The target is an SMI1/KNR4 family protein from Pseudomonadota, possibly a single domain of it.

Target sequence: MVGYHEFELRRIERLYGINIGGDFSEFLLKAGRCDGGVIGDDPLIIYRPTWSVRTHLLFQVNFFNGLQEIGAFEFINKPFVFSLEAETQYYFLQTRNPDDMQVYHYDENAESVQGTGLTLENYLIDILQRYPIGGVVCKGELLDF

Starting minibinder sequence: SAELDRIERELEELVRQDPGNVIYILLLKLFRMVKNGASPEEAAESVVREMPPGFDVDEFIAAIKRVANLSERNLGLLNEVAKIIRRRARQ

Co-folded model of the target and the binder:
Amino acid sequence: MVGYHEFELRRIERLYGINIGGDFSEFLLKAGRCDGGVIGDDPLIIYRPTWSVRTHLLFQVNFFNGLQEIGAFEFINKPFVFSLEAETQYYFLQTRNPDDMQVYHYDENAESVQGTGLTLENYLIDILQRYPIGGVVCKGELLDF
Amino acid sequence: SAELDRIERELEELVRQDPGNVIYILLLKLFRMVKNGASPEEAAESVVREMPPGFDVDEFIAAIKRVANLSERNLGLLNEVAKIIRRRARQ
Repeated sequence: MVGYHEFELRRIERLYGINIGGDFSEFLLKAGRCDGGVIGDDPLIIYRPTWSVRTHLLFQVNFFNGLQEIGAFEFINKPFVFSLEAETQYYFLQTRNPDDMQVYHYDENAESVQGTGLTLENYLIDILQRYPIGGVVCKGELLDF
Repeated sequence: SAELDRIERELEELVRQDPGNVIYILLLKLFRMVKNGASPEEAAESVVREMPPGFDVDEFIAAIKRVANLSERNLGLLNEVAKIIRRRARQ
């Protein structure tokens, strides 16, 4: 696993317009630069081999617009999608309060948003059980210009 | 553009490898329409009209979004098309 330096977390905050703290900060410092071990099967979009910074930014903007279009205004508190399952299931944090580690779920097909009842840590444990562990990939991370 | 031409060639390869796959056939058609300037509504209506009975619309939407996530220039447009398809195919 390869993480960011603390100064790189501040760069990510400025670039993506979010606040990074709590368990999310610890995750990014530890493993935020490299795929968690599964190429293409891992839902974590913190690293996506074909994505540049511009692709990451456009993805987050399109997600934000999606929340606004369904009137989910209580969930636009500097939201950041860190995981995408089945291309239509978005898992995100509300980073306006960087200590808020609740994971929220936007189901594009159902046009709904709700809390998962999971913290970030518990969500990450859950996906490790559902997705095979594979090789480490260091491409398409959040600062990959 | 070279990026759009590359994606089109990849979709053509998918159809060639599995020529009975209606998802790939419609995906290639949709992409060509959007590449050539069709409005999201025109593109969506055209492919919905050609959907066979029992067509897996959710899997088709996932395929469209997979292409959208590969193309920096088309993310917004393909996402809009997918939304229209979802609404129209459910009616």

None of these binders has been made or assayed, and all structures and effects on binding are computed predictions.

## Variant 1: p.Ala62Glu

The change p.Ala62Glu adds a negative charge to binder helix 4. The starting design, which is the initial baseline, has no reliable placement on the target, so Ala62 has no assignable contacts. The variant ranks lower and is not kept. Its placement is also uncertain, leaving no structural explanation.

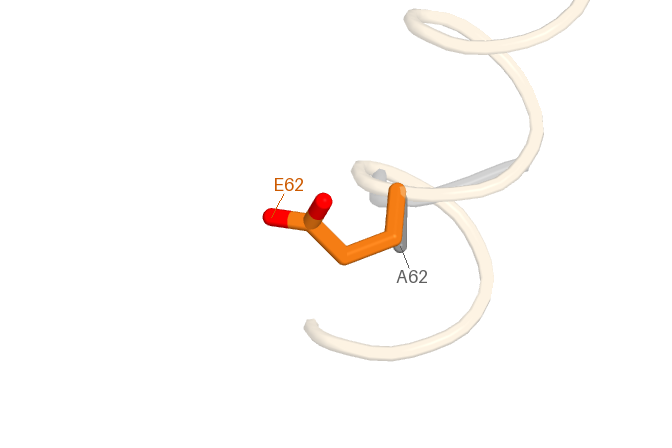
Close-up of p.Ala62Glu, with the old binder overlaid on the new pose and no target residue near enough to draw; in close-ups, old side chains are gray, new ones orange and target residues blue. Throughout, dashed lines are the polar contacts of just the one model drawn; the text follows the consensus of the predictions, so the two can differ.

## Variant 2: p.Leu75Asn and p.Arg86Leu

In binder helix 5, p.Leu75Asn makes a hydrophobic position polar and p.Arg86Leu removes a positive charge. Neither original residue has a known partner. The pair is predicted to impair binding and is dropped. No dependable pose emerges, and the two effects cannot be separated.

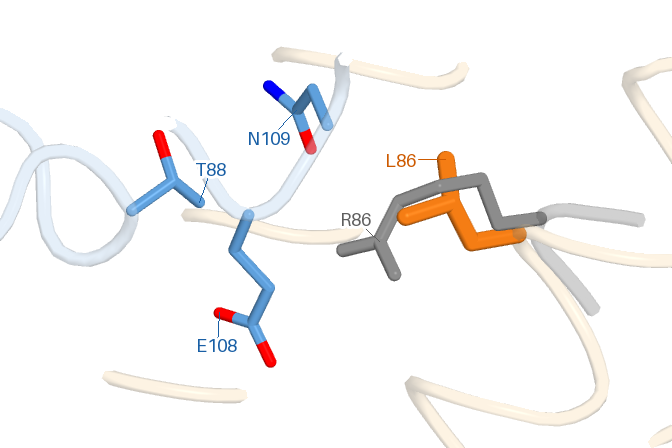
The p.Arg86Leu site with target Thr88, Glu108 and Asn109.

## Variant 3: p.Glu72Met

Binder Glu72, in the loop between helices 4 and 5, has no defined contacts when p.Glu72Met replaces it with a flexible, nonpolar residue. The change is predicted to be damaging and is discarded. The binder still lacks a credible docking position.

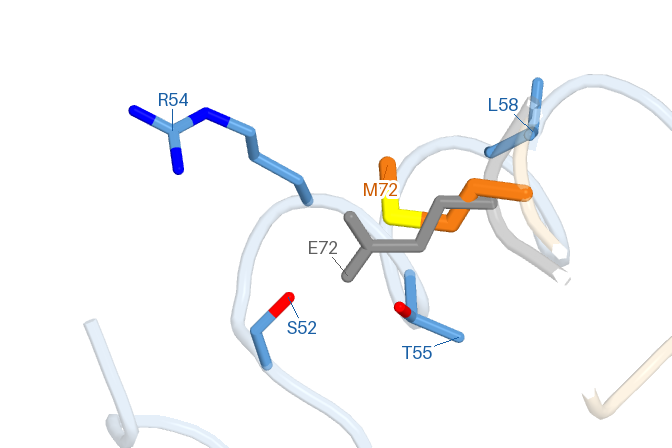
The p.Glu72Met site with target Ser52, Arg54, Thr55 and Leu58.

## Variant 4: p.Lys65Arg and p.Arg86Lys

The changes p.Lys65Arg in helix 4 and p.Arg86Lys in helix 5 exchange basic side chains at binder positions with no established partners. The variant ranks below the baseline and is set aside. Charge is conserved, and without a trustworthy pose the cause is unclear.

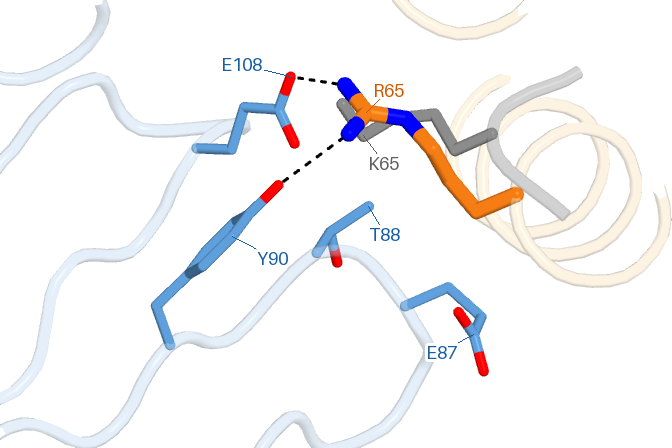
The p.Lys65Arg site with target Glu87, Thr88, Tyr90 and Glu108.

## Variant 5: p.Ala62Leu

With p.Ala62Leu, a larger hydrophobic group replaces the helix 4 alanine, whose contacts remain undefined. The prediction is for impaired binding, so alanine stays. Like glutamate, leucine here yields no interpretable interface.

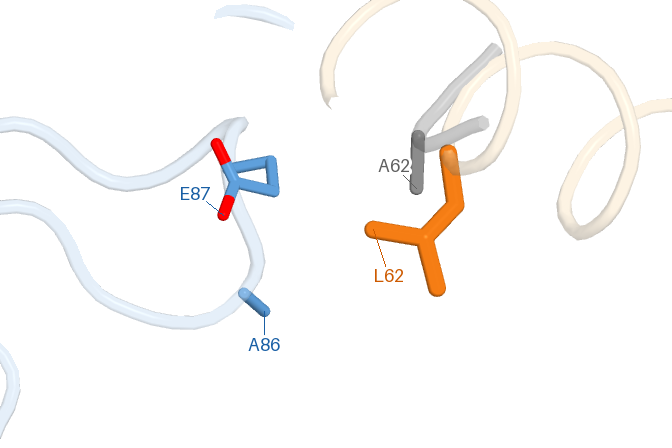
The p.Ala62Leu site with target Ala86 and Glu87.

## Variant 6: p.Arg86Glu

The change p.Arg86Glu reverses a charge in binder helix 5, where the arginine has no assignable partner. It ranks lower and is not retained. The pose remains unresolved, so contacts cannot account for the result.

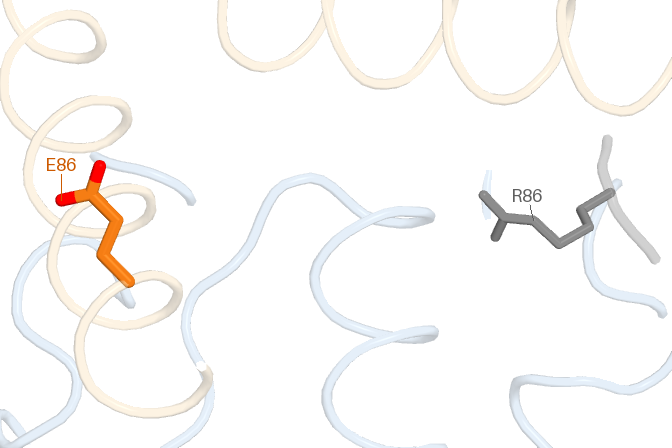
The p.Arg86Glu site, with the old binder overlaid on the new pose and no target residue within drawing range.

## Variant 7: p.Leu75Tyr

Binder Leu75 in helix 5, also without defined contacts, becomes aromatic through p.Leu75Tyr. This is predicted to improve binding greatly, and the variant becomes the baseline. The binder now adopts a well-defined pose, with Tyr75 resting against Leu58, Phe59 and Asn62 on a target helix. The broad ring probably covers this partly hydrophobic patch better than leucine can, anchoring the binder in one orientation.

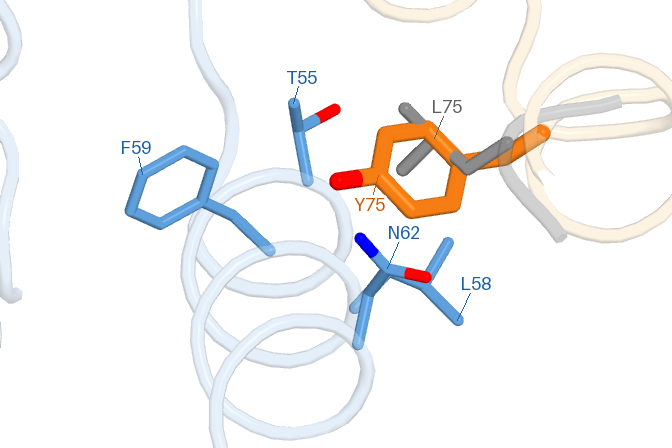
The p.Leu75Tyr site with target Thr55, Leu58, Phe59 and Asn62.

## Variant 8: p.Ala62Arg

In the new baseline, binder Ala62 lies against Glu87 in a target loop, and p.Ala62Arg places a long, basic side chain there. The change is predicted to destabilize the complex and is rejected. Arg62 meets target Ala86 instead and forms no salt bridge with Glu87, while binder Lys65 gains contact with target Thr88. Glutamate, leucine and arginine all rank below alanine, which suggests a preference for small size, although the first two lack reliable poses.

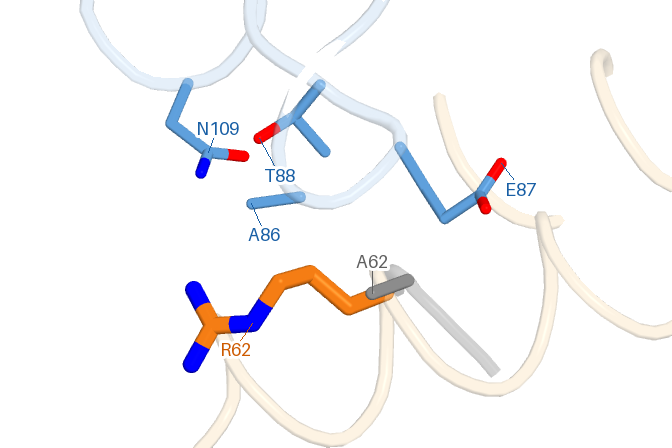
The p.Ala62Arg site with target Ala86, Glu87, Thr88 and Asn109.

## Variant 9: p.Ile61Phe and p.Glu72Arg

This variant combines p.Ile61Phe in helix 4 with p.Glu72Arg in the following loop. Binder Ile61 only grazes target Thr88 and Asn109, whereas Glu72 hydrogen-bonds to target Ser52 and lies along target Arg54 in a salt bridge. The combination ranks lower and is not kept.

Phe61 settles against target Thr88 and Glu108, but Arg72 merely brushes target Thr50, Ser52 and Thr55. Binder Arg86 trades its salt bridge with target Glu108 for one with Glu111 and a hydrogen bond to the Glu108 backbone. Binder Asn69 gains a backbone hydrogen bond with target Trp51, while binder Lys65 and Asn79 lose their packing against target Glu108 and Asn62, respectively. Reversing the charge beside Arg54 is a plausible cost, but neither change is isolated.

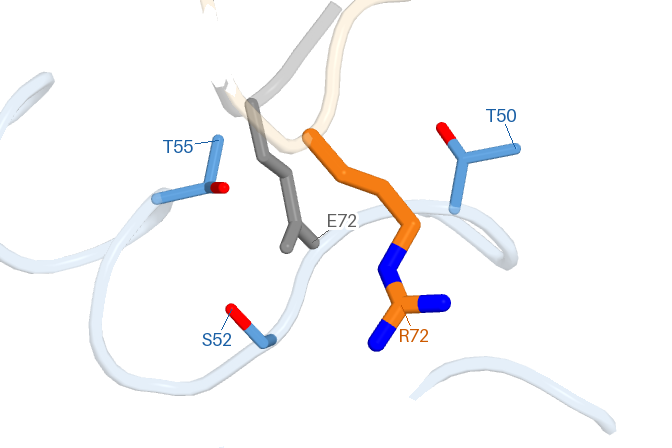
The p.Glu72Arg site with target Thr50, Ser52 and Thr55, the old binder overlaid on the new pose.

## Variant 10: p.Arg66Asn

The change p.Arg66Asn shortens and neutralizes a binder helix 4 residue that leans on target Glu87. It is predicted to be damaging, and arginine is retained. Asn66 hardly reaches Glu87, so the arginine probably contributes both length and a favorable charge near this acidic residue.

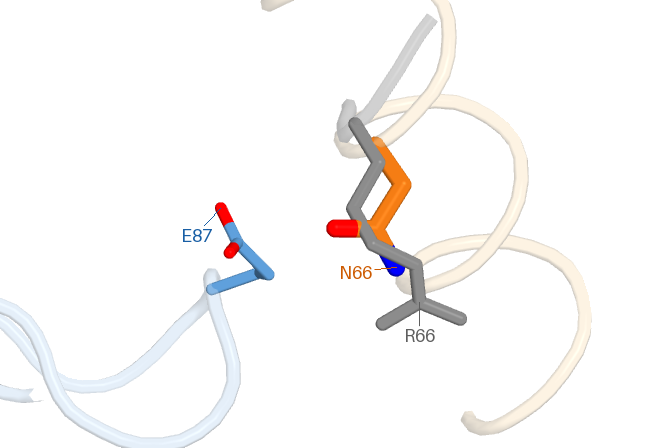
The p.Arg66Asn site with target Glu87.

## Variant 11: p.Lys83His and p.Arg86Tyr

Here p.Lys83His and p.Arg86Tyr replace basic residues in binder helix 5. Lys83 forms a salt bridge with target Glu69. Arg86 nestles against target Glu108 and Asn109, with a salt bridge to the former and a hydrogen bond to the latter. The variant ranks far lower and is discarded. Its pose is no longer reliable, possibly because largely neutral rings cannot sustain these charge pairs, though each change's share is unknown.

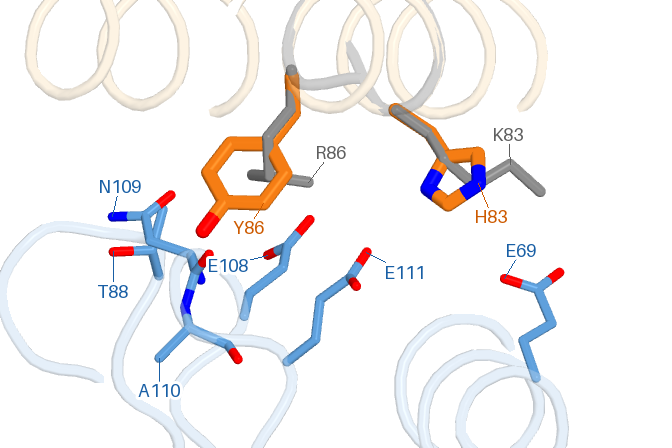
The p.Arg86Tyr and p.Lys83His variant overlaid on the earlier pose, with target Glu69, Thr88, Glu108, Asn109, Ala110 and Glu111.

## Variant 12: p.Asn79Gly

Binder Asn79 in helix 5 touches and hydrogen-bonds to target Asn62, and p.Asn79Gly removes its side chain. The change is predicted to impair binding and is dropped. Gly79 makes no persistent target contact. Binder Tyr75 gains contact with target Trp51 and Thr55, but binder Lys65, Asn69 and Glu72 lose packing against target Glu108, Trp51 and Arg54, respectively. The missing hydrogen bond and glycine's poor helix propensity may both contribute.

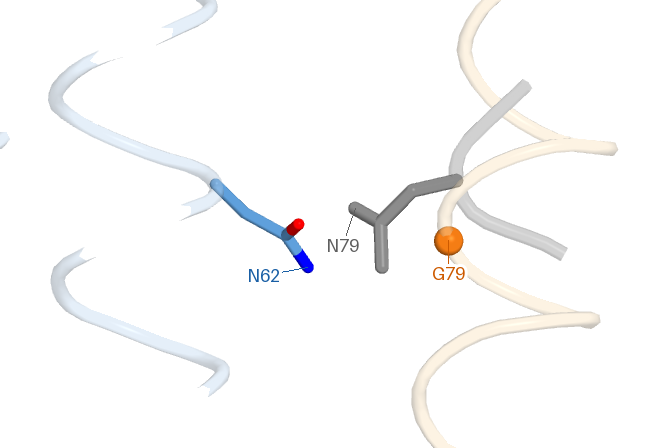
The p.Asn79Gly site with target Asn62.

## Variant 13: p.Lys65Arg

The change p.Lys65Arg now appears alone, at a binder helix 4 lysine that lies against target Glu108 and forms a salt bridge with it. The complex is predicted to be strongly destabilized, so lysine stays. The variant has no dependable pose despite keeping the charge. Arginine's bulkier guanidinium group may fit poorly here, but no contacts are available to confirm this.

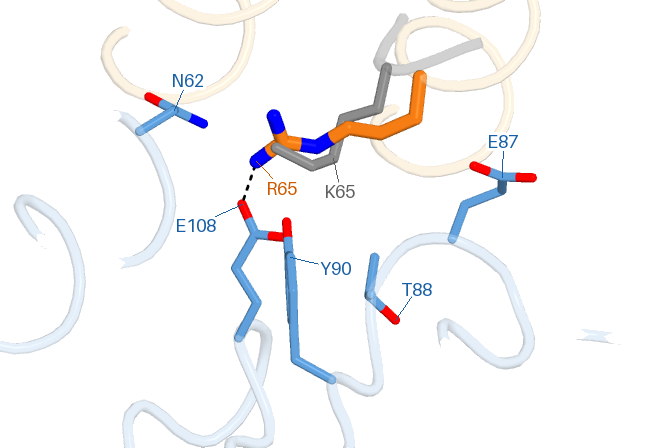
The p.Lys65Arg site with target Asn62, Glu87, Thr88, Tyr90 and Glu108.

## Variant 14: p.Lys83Phe

With p.Lys83Phe, an aromatic ring replaces the binder lysine that pairs with Glu69 on a target helix. The variant ranks lower and is not adopted. Phe83 only skims Glu69, and the lost salt bridge is the likely cost, since a nonpolar ring offers a carboxylate little.

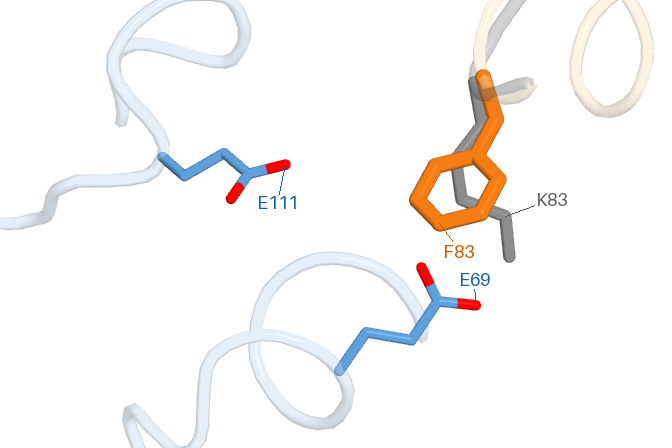
The p.Lys83Phe site with target Glu69 and Glu111.

## Variant 15: p.Lys65Leu and p.Arg90Glu

The change p.Lys65Leu removes the binder charge paired with target Glu108. Alongside it, p.Arg90Glu reverses the charge of a helix 5 residue that forms a salt bridge with target Glu111 and hydrogen-bonds to the target Asn109 backbone. Together they are predicted to be severely damaging and are rejected. The binder loses its defined placement. Forfeiting these salt bridges and bringing an acid toward an acidic surface could explain this, but neither change can be singled out.

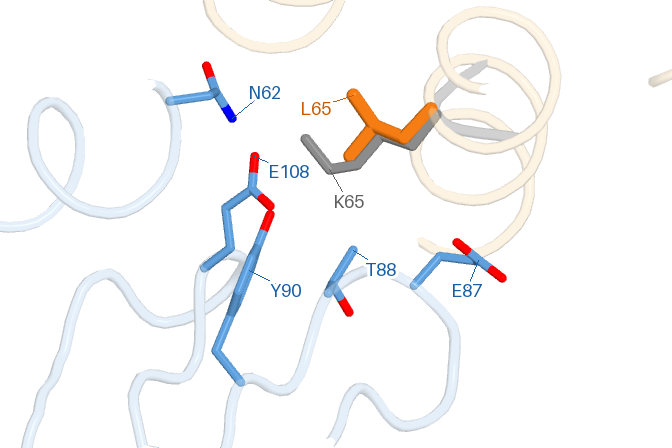
The p.Lys65Leu site, with the variant overlaid on the earlier pose, and target Asn62, Glu87, Thr88, Tyr90 and Glu108.

## Variant 16: p.Asn69Arg

Binder Asn69 in helix 4 contacts target Trp51 and hydrogen-bonds to target Glu87, and p.Asn69Arg makes it longer and positively charged. The change is predicted to be advantageous and joins p.Leu75Tyr in the baseline.

Arg69 lies against target Trp51 and Phe59, forms a salt bridge with Glu87, and hydrogen-bonds to the Glu87 backbone and target Tyr90. Arginine probably suits this mixed site because it can lie along aromatic rings while its tip engages oxygen atoms. These gains apparently outweigh the lost packing of binder Lys65 against target Glu108 and of binder Asn79 against target Asn62.

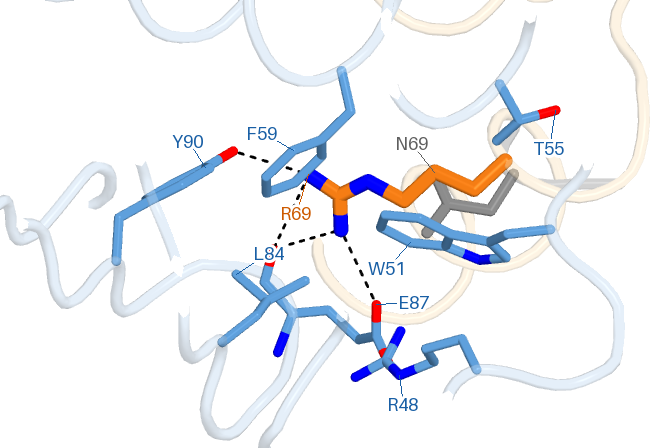
The p.Asn69Arg site with target Arg48, Trp51, Thr55, Phe59, Leu84, Glu87 and Tyr90.

## Variant 17: p.Asp58Asn and p.Leu70Gln

In binder helix 4, p.Asp58Asn neutralizes a residue that rests against target Asn109, and p.Leu70Gln makes polar a residue in marginal contact with target Thr50. The variant ranks higher, and both changes are carried forward. Asn58 keeps the Asn109 contact, while Gln70 has no lasting partner, so contacts do not explain the gain. Removing negative charge near the acidic target loop may help, but neither change is examined alone.

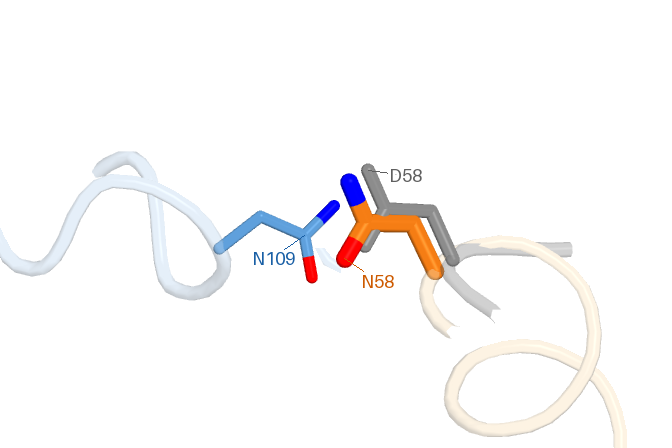
The p.Asp58Asn site with target Asn109.

## Final design and target preferences

The best design carries p.Asp58Asn, p.Asn69Arg, p.Leu70Gln and p.Leu75Tyr. It ranks far above the starting design, and its interface is predicted with confidence.

Final sequence: SAELDRIERELEELVRQDPGNVIYILLLKLFRMVKNGASPEEAAESVVREMPPGFDVNEFIAAIKRVARQSERNYGLLNEVAKIIRRRARQ

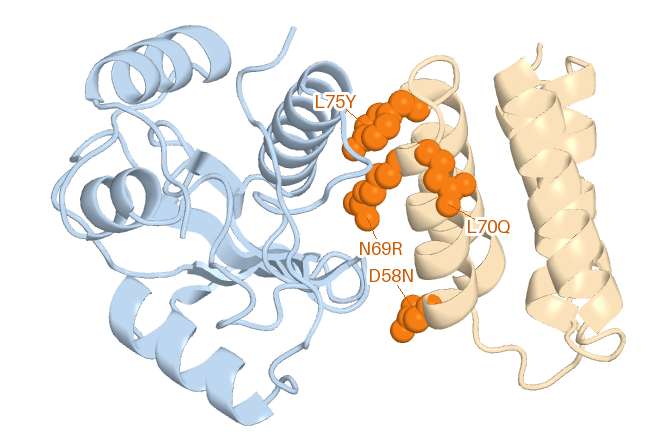
The whole final complex, with the target pale blue, the binder pale orange and side chains that differ from the start as orange spheres.

The predictions favor an aromatic anchor surrounded by well-placed charges on binder helices 4 and 5. Tyrosine at binder position 75 covers target Leu58, Phe59 and Asn62, and arginine at binder position 69 links target Trp51 and Phe59 with Glu87 and Tyr90.

Basic residues are favored opposite the target's glutamates: binder Lys65 and Arg86 at Glu108, Arg66 at Glu87, and Lys83 at Glu69. Binder Arg86, Arg90 and Asn58 also engage target Asn109. Binder Glu72 supplies an acidic side chain beside target Ser52 and Arg54, although the evidence for it, as for Arg86 and Arg90, comes only from paired changes or uncertain poses.

The predictions argue against enlarging binder Ala62, shortening Arg66, placing glycine at position 79, or exchanging the helix 5 salt bridges for aromatic rings. They also disfavor arginine at binder position 65, where lysine's shape appears to matter as well as its charge.